Scientist: Lysine stands out at this site, recurring across its helices, strand and loop. The target is the UPF0251 protein PCNPT3_11310 from Psychromonas, and the binder is an antibody Fv.

The target sequence: MRPKIKRHICPERGATFKAFKPNGIPLSKLKKIVLQKDELEAVRLVDMEALSQQDAALQMQISRQTFANILKASRKKITSALVLGGALFLETKEGYEQ

The starting design: VH: EVQLVQSGAEVKKPGSSVKVSCKASGYSFSRSDISWVRQAPGQGLEWMGEIIPILDIIYYAQKFQGRVTITADESTSTAYMELSSLRSEDTAVYYCAREEPFPIPALYWGQGTLVTVSS VL: NFMLTQPHSVSESPGKTVTISCTRSSGNIGDYSVQWYQQRPGSAPTTVIYRGDDRPSGVPDRFSGSIDSSSNSASLTISGLKTEDEADYYCQSGDSSGRSKVFGGGTKLTVL

How do they meet?

Colleague: Every structure and binding outcome here is computed, and none is measured. Numbering runs sequentially along each chain, without an antibody scheme. Heavy-chain Asp33 forms a salt bridge with target Lys31, as light-chain Asp53 and Asp54 do with target Lys29. Heavy-chain Leu55, Ile57 and Phe102 cover a patch that includes target Ile33, Lys77 and Leu84.

Scientist: Is the mutant with heavy-chain P101S and light-chain Y32N better, worse, or the same as the start?

Colleague: Far better, by prediction, so it becomes the incumbent. Light-chain Tyr32 only grazes target Ser28 and Lys32, whereas the smaller asparagine hydrogen-bonds to Lys32. Light-chain Ser96 gains a backbone hydrogen bond to that lysine, and light-chain Arg99 settles against target Val34. Heavy-chain position 101 gives up a faint touch on target Lys31, and heavy-chain Leu55 leaves target Lys77. Better polar pairing plausibly helps, though the swaps share the credit.

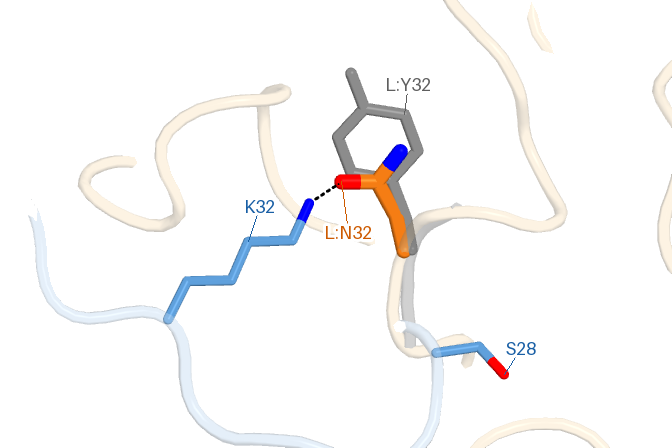
Light-chain Y32N near target Ser28 and Lys32, with the old binder laid onto the new pose, the old side chain gray, the new orange and target residues blue. These views use one predicted model apiece and draw its polar contacts as dashes; only those that persist from model to model count as bonds in the text.

Scientist: Which direction does binding move with heavy-chain I57D and F102Y?

Colleague: Downward, in the prediction. Aspartate replaces isoleucine's packing against target Lys77 with a salt bridge, and heavy-chain Asp56 gains one to target Lys76. But where phenylalanine covers target Lys31, Ile33 and Leu84, tyrosine keeps only Leu84. The new charge pairs apparently fail to repay the lost nonpolar contact.

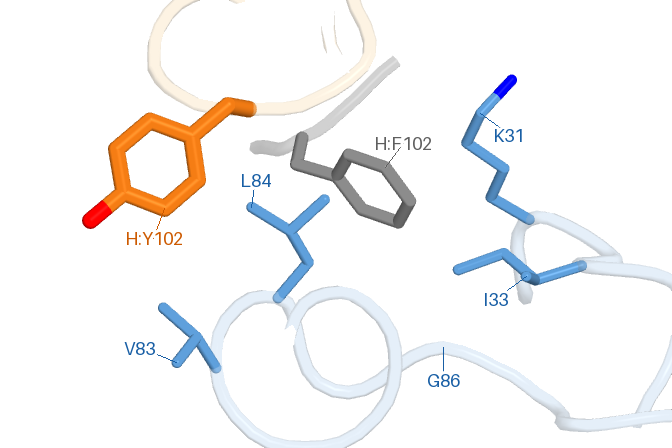
Heavy-chain F102Y with target Lys31, Ile33 and Leu84.

Scientist: True or false: heavy-chain L55F with light-chain R99K would boost affinity.

Colleague: False; predicted affinity goes down. Leucine rests on target Ile33, and phenylalanine also reaches Lys76, Lys77 and Ser80. Light-chain position 99 trades packing against target Val34 for a salt bridge to Glu91. The pose shifts, so the broader contact may come with a poorer overall fit.

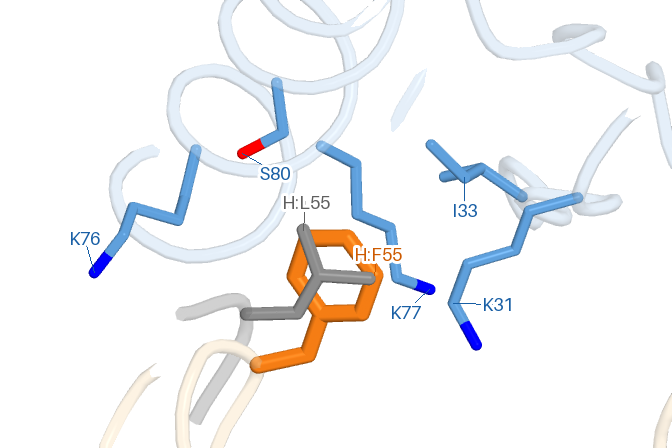
Heavy-chain L55F with target Ile33, Lys76, Lys77 and Ser80.

Scientist: What's the binding verdict on light-chain R51E and D54E?

Colleague: Unfavorable: much weaker predicted binding. In the incumbent, light-chain Arg51 lies against target Lys29 while light-chain Asp54 pairs with its charge. The mutant has no reliable placement, so its contacts are unknown. Adding negative charge beside a lysine evidently guarantees nothing.

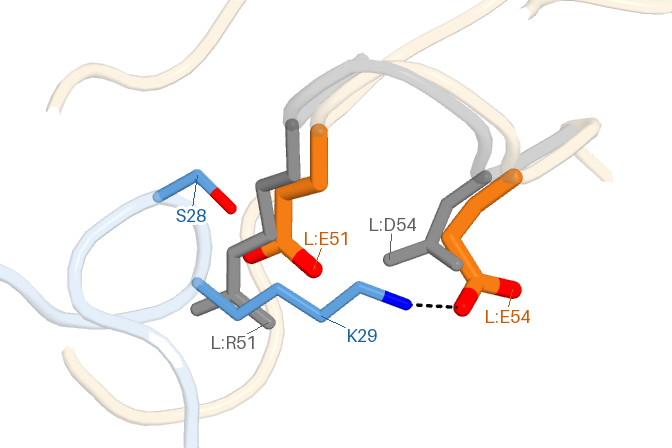
Light-chain R51E and D54E with target Ser28 and Lys29.

Scientist: What's the binding outcome of heavy-chain I57V with light-chain G98A?

Colleague: A predicted reduction. Valine, a carbon shorter, scarcely reaches target Lys77, where isoleucine sits snugly. Alanine makes fuller contact with target Lys32 than glycine does, but the backbone hydrogen bond from light-chain Ser96 to that lysine disappears. Light-chain Arg99 also leaves target Val34 and hydrogen-bonds to Gln36. Either swap could be responsible.

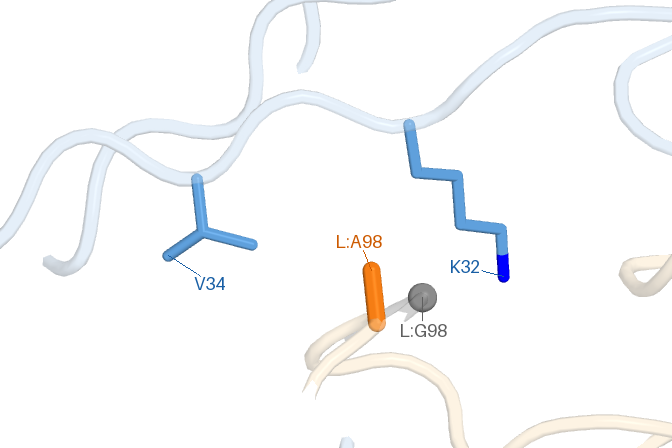
Light-chain G98A with target Lys32 and Val34.

Scientist: Is the mutant with heavy-chain I52Y and I58W better, worse, or the same as the incumbent?

Colleague: Worse, as modelled. Heavy-chain position 52 leans on target Lys31 with either side chain, and position 58 has no lasting target contact either way. Light-chain Arg99 loses its packing against target Val34, but the contacts at the swapped positions don't explain the drop.

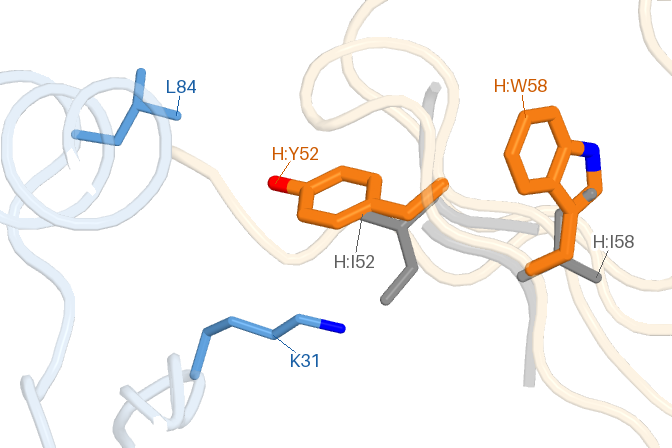
Heavy-chain I52Y and I58W with target Lys31 and Leu84.

Scientist: Which way does binding move with light-chain R51L and G98P?

Colleague: Sharply downward, by prediction. The original arginine packs against target Lys29 and the glycine skims target Lys32, but the mutant cannot be placed with confidence. Leucine lacks arginine's reach and proline restricts the backbone, so either might disturb the fit.

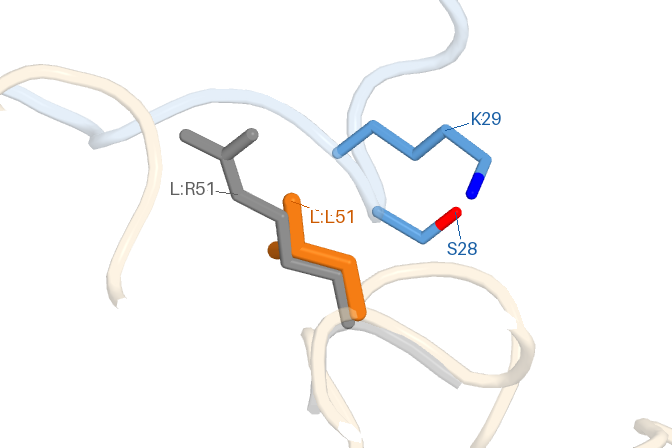
Light-chain R51L with target Ser28 and Lys29.

Scientist: True or false: light-chain S33H with R99L would raise affinity.

Colleague: False; computed affinity falls steeply. Beforehand, the serine brushes target Ser28 and the arginine lies along target Val34. Afterward, no trustworthy pose emerges. Histidine may crowd a tight spot, or leucine may be too short, but both are guesses.

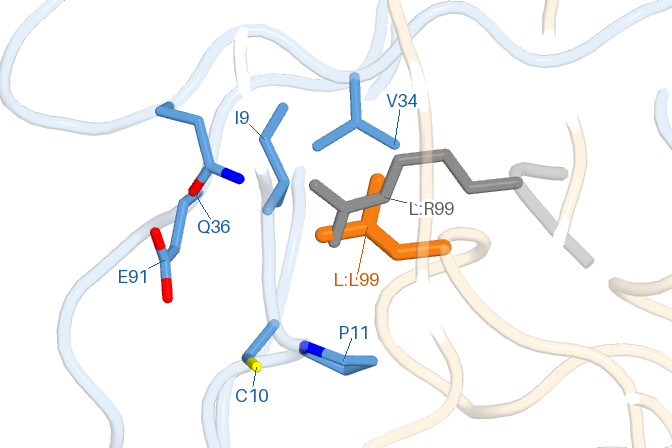
Light-chain R99L with target Val34, Gln36 and Glu91.

Scientist: What's the verdict on heavy-chain P53I and I54L?

Colleague: Favorable: stronger predicted binding, and this mutant is the new incumbent. Heavy-chain position 53 has no steady contact before or after. Position 54 keeps its backbone hydrogen bond to target Lys76, while its packing moves from target Leu84 onto that lysine. The pose shifts, and heavy-chain Leu55 gains contact with target Lys76 and Lys77. Removing proline and moving a side-chain branch may together seat the loop against the lysines' hydrocarbon stems.

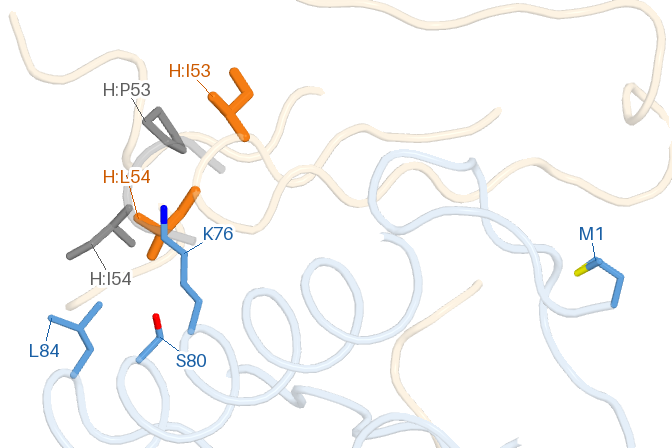
Heavy-chain I54L and P53I with target Lys76, Ser80 and Leu84.

Scientist: What's the binding outcome of light-chain N32Y and S96A?

Colleague: A reduction, as computed. The asparagine's hydrogen bond and the serine's backbone hydrogen bond to target Lys32 both vanish, leaving only glancing contacts. Light-chain Asp31 also comes away from target Leu27. This supports the idea that target Lys32 prefers well-placed polar partners.

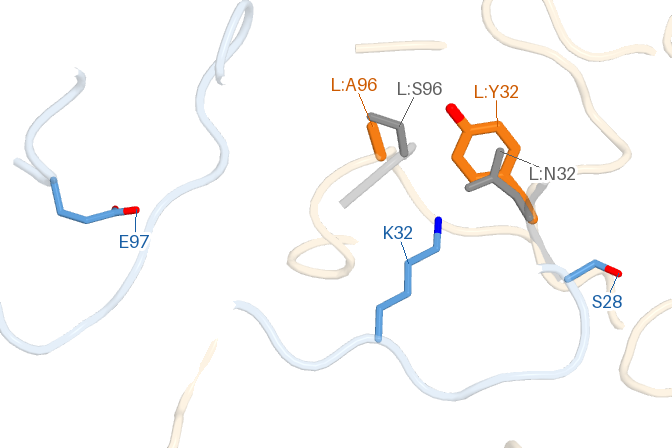
Light-chain S96A and N32Y with target Ser28 and Lys32.

Scientist: Is the mutant with heavy-chain D33T and L54I better, worse, or the same?

Colleague: Far worse, by prediction. Aspartate's salt bridge to target Lys31 becomes a hydrogen bond from neutral threonine. Isoleucine retains the backbone bond to target Lys76 but loses leucine's packing there, and the pose moves. Since earlier incumbents carry that isoleucine, I suspect the lost charge matters, though it isn't isolated.

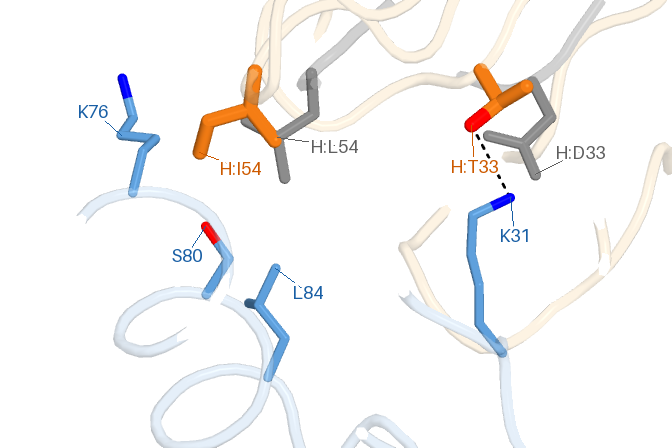
Heavy-chain L54I and D33T with target Lys31 and Lys76.

Scientist: Which direction does binding take with heavy-chain L55R and light-chain D31N?

Colleague: Steeply downward, in the model. The leucine nestles among target Ile33, Lys76 and Lys77, while the aspartate rests on target Leu27 and makes a backbone hydrogen bond to Lys32. The mutant's placement is too uncertain to read. Both swaps make the binder more positive, which probably suits this lysine-rich surface poorly.

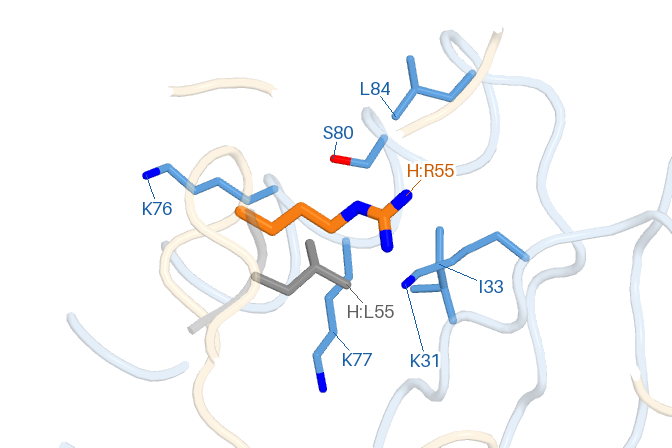
Heavy-chain L55R with target Ile33, Lys76 and Lys77.

Scientist: True or false: light-chain D31W with S33N would boost affinity.

Colleague: False; expected affinity drops a long way. Tryptophan keeps contact with target Leu27 and adds Phe89, but lacks aspartate's backbone bond to target Lys32. Asparagine hydrogen-bonds to the backbone of target Ser28 and Leu30, where serine only grazes Ser28. The pose shifts, light-chain Gly30 gains a backbone bond to target Ser28, and light-chain Arg99 leaves target Val34. The new contacts seem to displace a better arrangement.

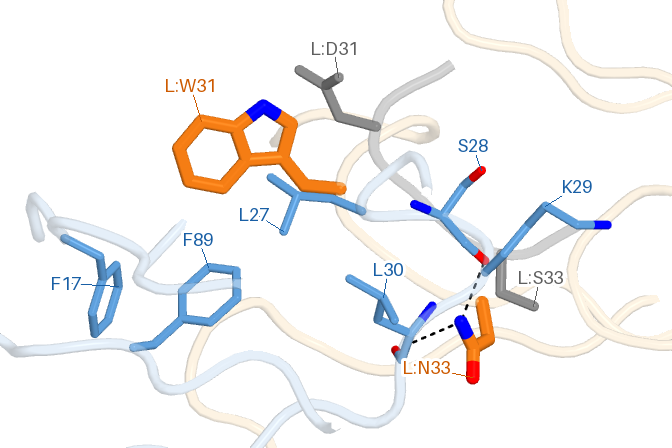
Light-chain D31W and S33N with target Leu27, Ser28, Leu30 and Phe89.

Scientist: What's the binding verdict on light-chain G27L and R51S?

Colleague: Unfavorable: weaker modelled binding. Leucine brushes target Cys10, Pro11 and Glu12, where glycine has no stable contact. Serine preserves arginine's packing against target Lys29 and adds a backbone hydrogen bond. Heavy-chain Glu50 gains a salt bridge to target Lys31, while light-chain Asp31 loses target Leu27. These contacts don't clearly explain the decline.

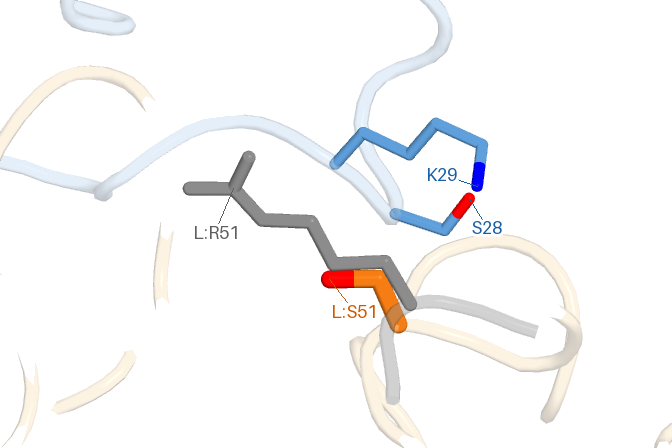
Light-chain R51S with target Ser28 and Lys29.

Scientist: What's the outcome of heavy-chain Y59I with light-chain S33L?

Colleague: A large reduction in predicted binding. Heavy-chain position 59 holds no steady contact either way. Leucine presses on target Lys29 and Leu30, replacing serine's light touch on Ser28. The pose shifts, light-chain Arg99 loses target Val34, and light-chain Lys101 comes near target Lys31. The added bulk may be pushing like charges together.

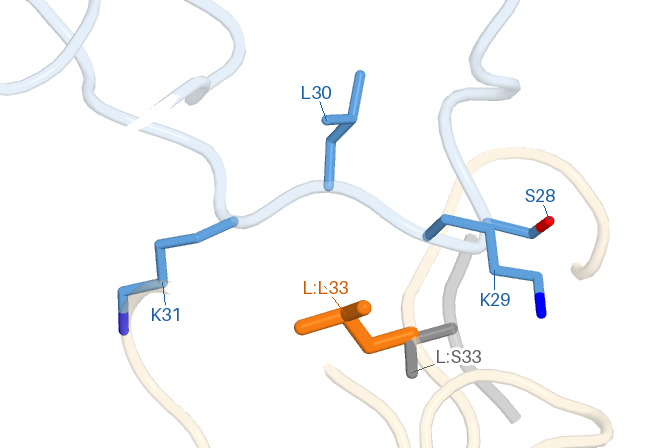
Light-chain S33L with target Ser28, Lys29, Leu30 and Lys31.

Scientist: Which design comes out best overall?

Colleague: The one carrying heavy-chain P53I, I54L and P101S with light-chain Y32N. It is predicted to bind far better than the start, with moderate confidence in its interface.

Its sequence: VH: EVQLVQSGAEVKKPGSSVKVSCKASGYSFSRSDISWVRQAPGQGLEWMGEIIILLDIIYYAQKFQGRVTITADESTSTAYMELSSLRSEDTAVYYCAREESFPIPALYWGQGTLVTVSS VL: NFMLTQPHSVSESPGKTVTISCTRSSGNIGDNSVQWYQQRPGSAPTTVIYRGDDRPSGVPDRFSGSIDSSSNSASLTISGLKTEDEADYYCQSGDSSGRSKVFGGGTKLTVL

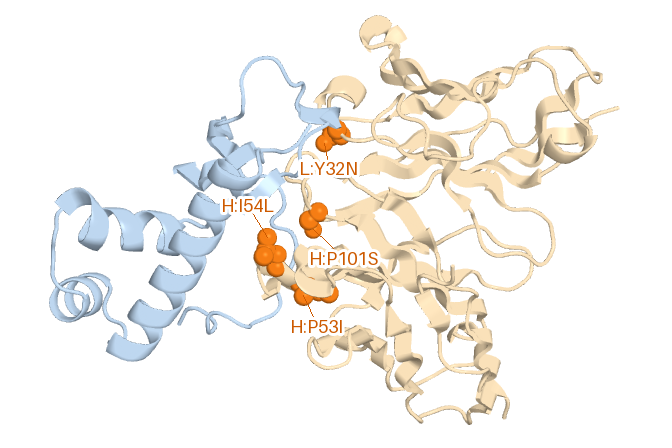
The whole final complex, target pale blue and binder pale orange, with side chains that differ from the start as orange spheres.

Scientist: So what does this target want from a binder?

Colleague: The predictions favor meeting each lysine in its own way. Target Lys31 takes an acid at heavy-chain 33, with heavy-chain Ile52 and Phe102 alongside. Target Lys29 takes light-chain Asp53 and Asp54, plus packing from Arg51. Target Lys32 takes hydrogen bonds from a small amide at light-chain 32 and backbone bonds with light-chain Asp31 and Ser96. Target Lys76 and Lys77 suit aliphatic side chains, namely heavy-chain Leu54, Leu55 and Ile57. Heavy-chain Phe102 also covers target Ile33 and Leu84, and light-chain Arg99 covers target Val34.

Because the swaps come in pairs, individual blame is tentative. Still, the predictions lean against enlarging light-chain Ser33 or Gly98, replacing light-chain Arg51 or Arg99, removing interface aspartates, or putting charges or rings in place of the heavy-chain aliphatic contacts.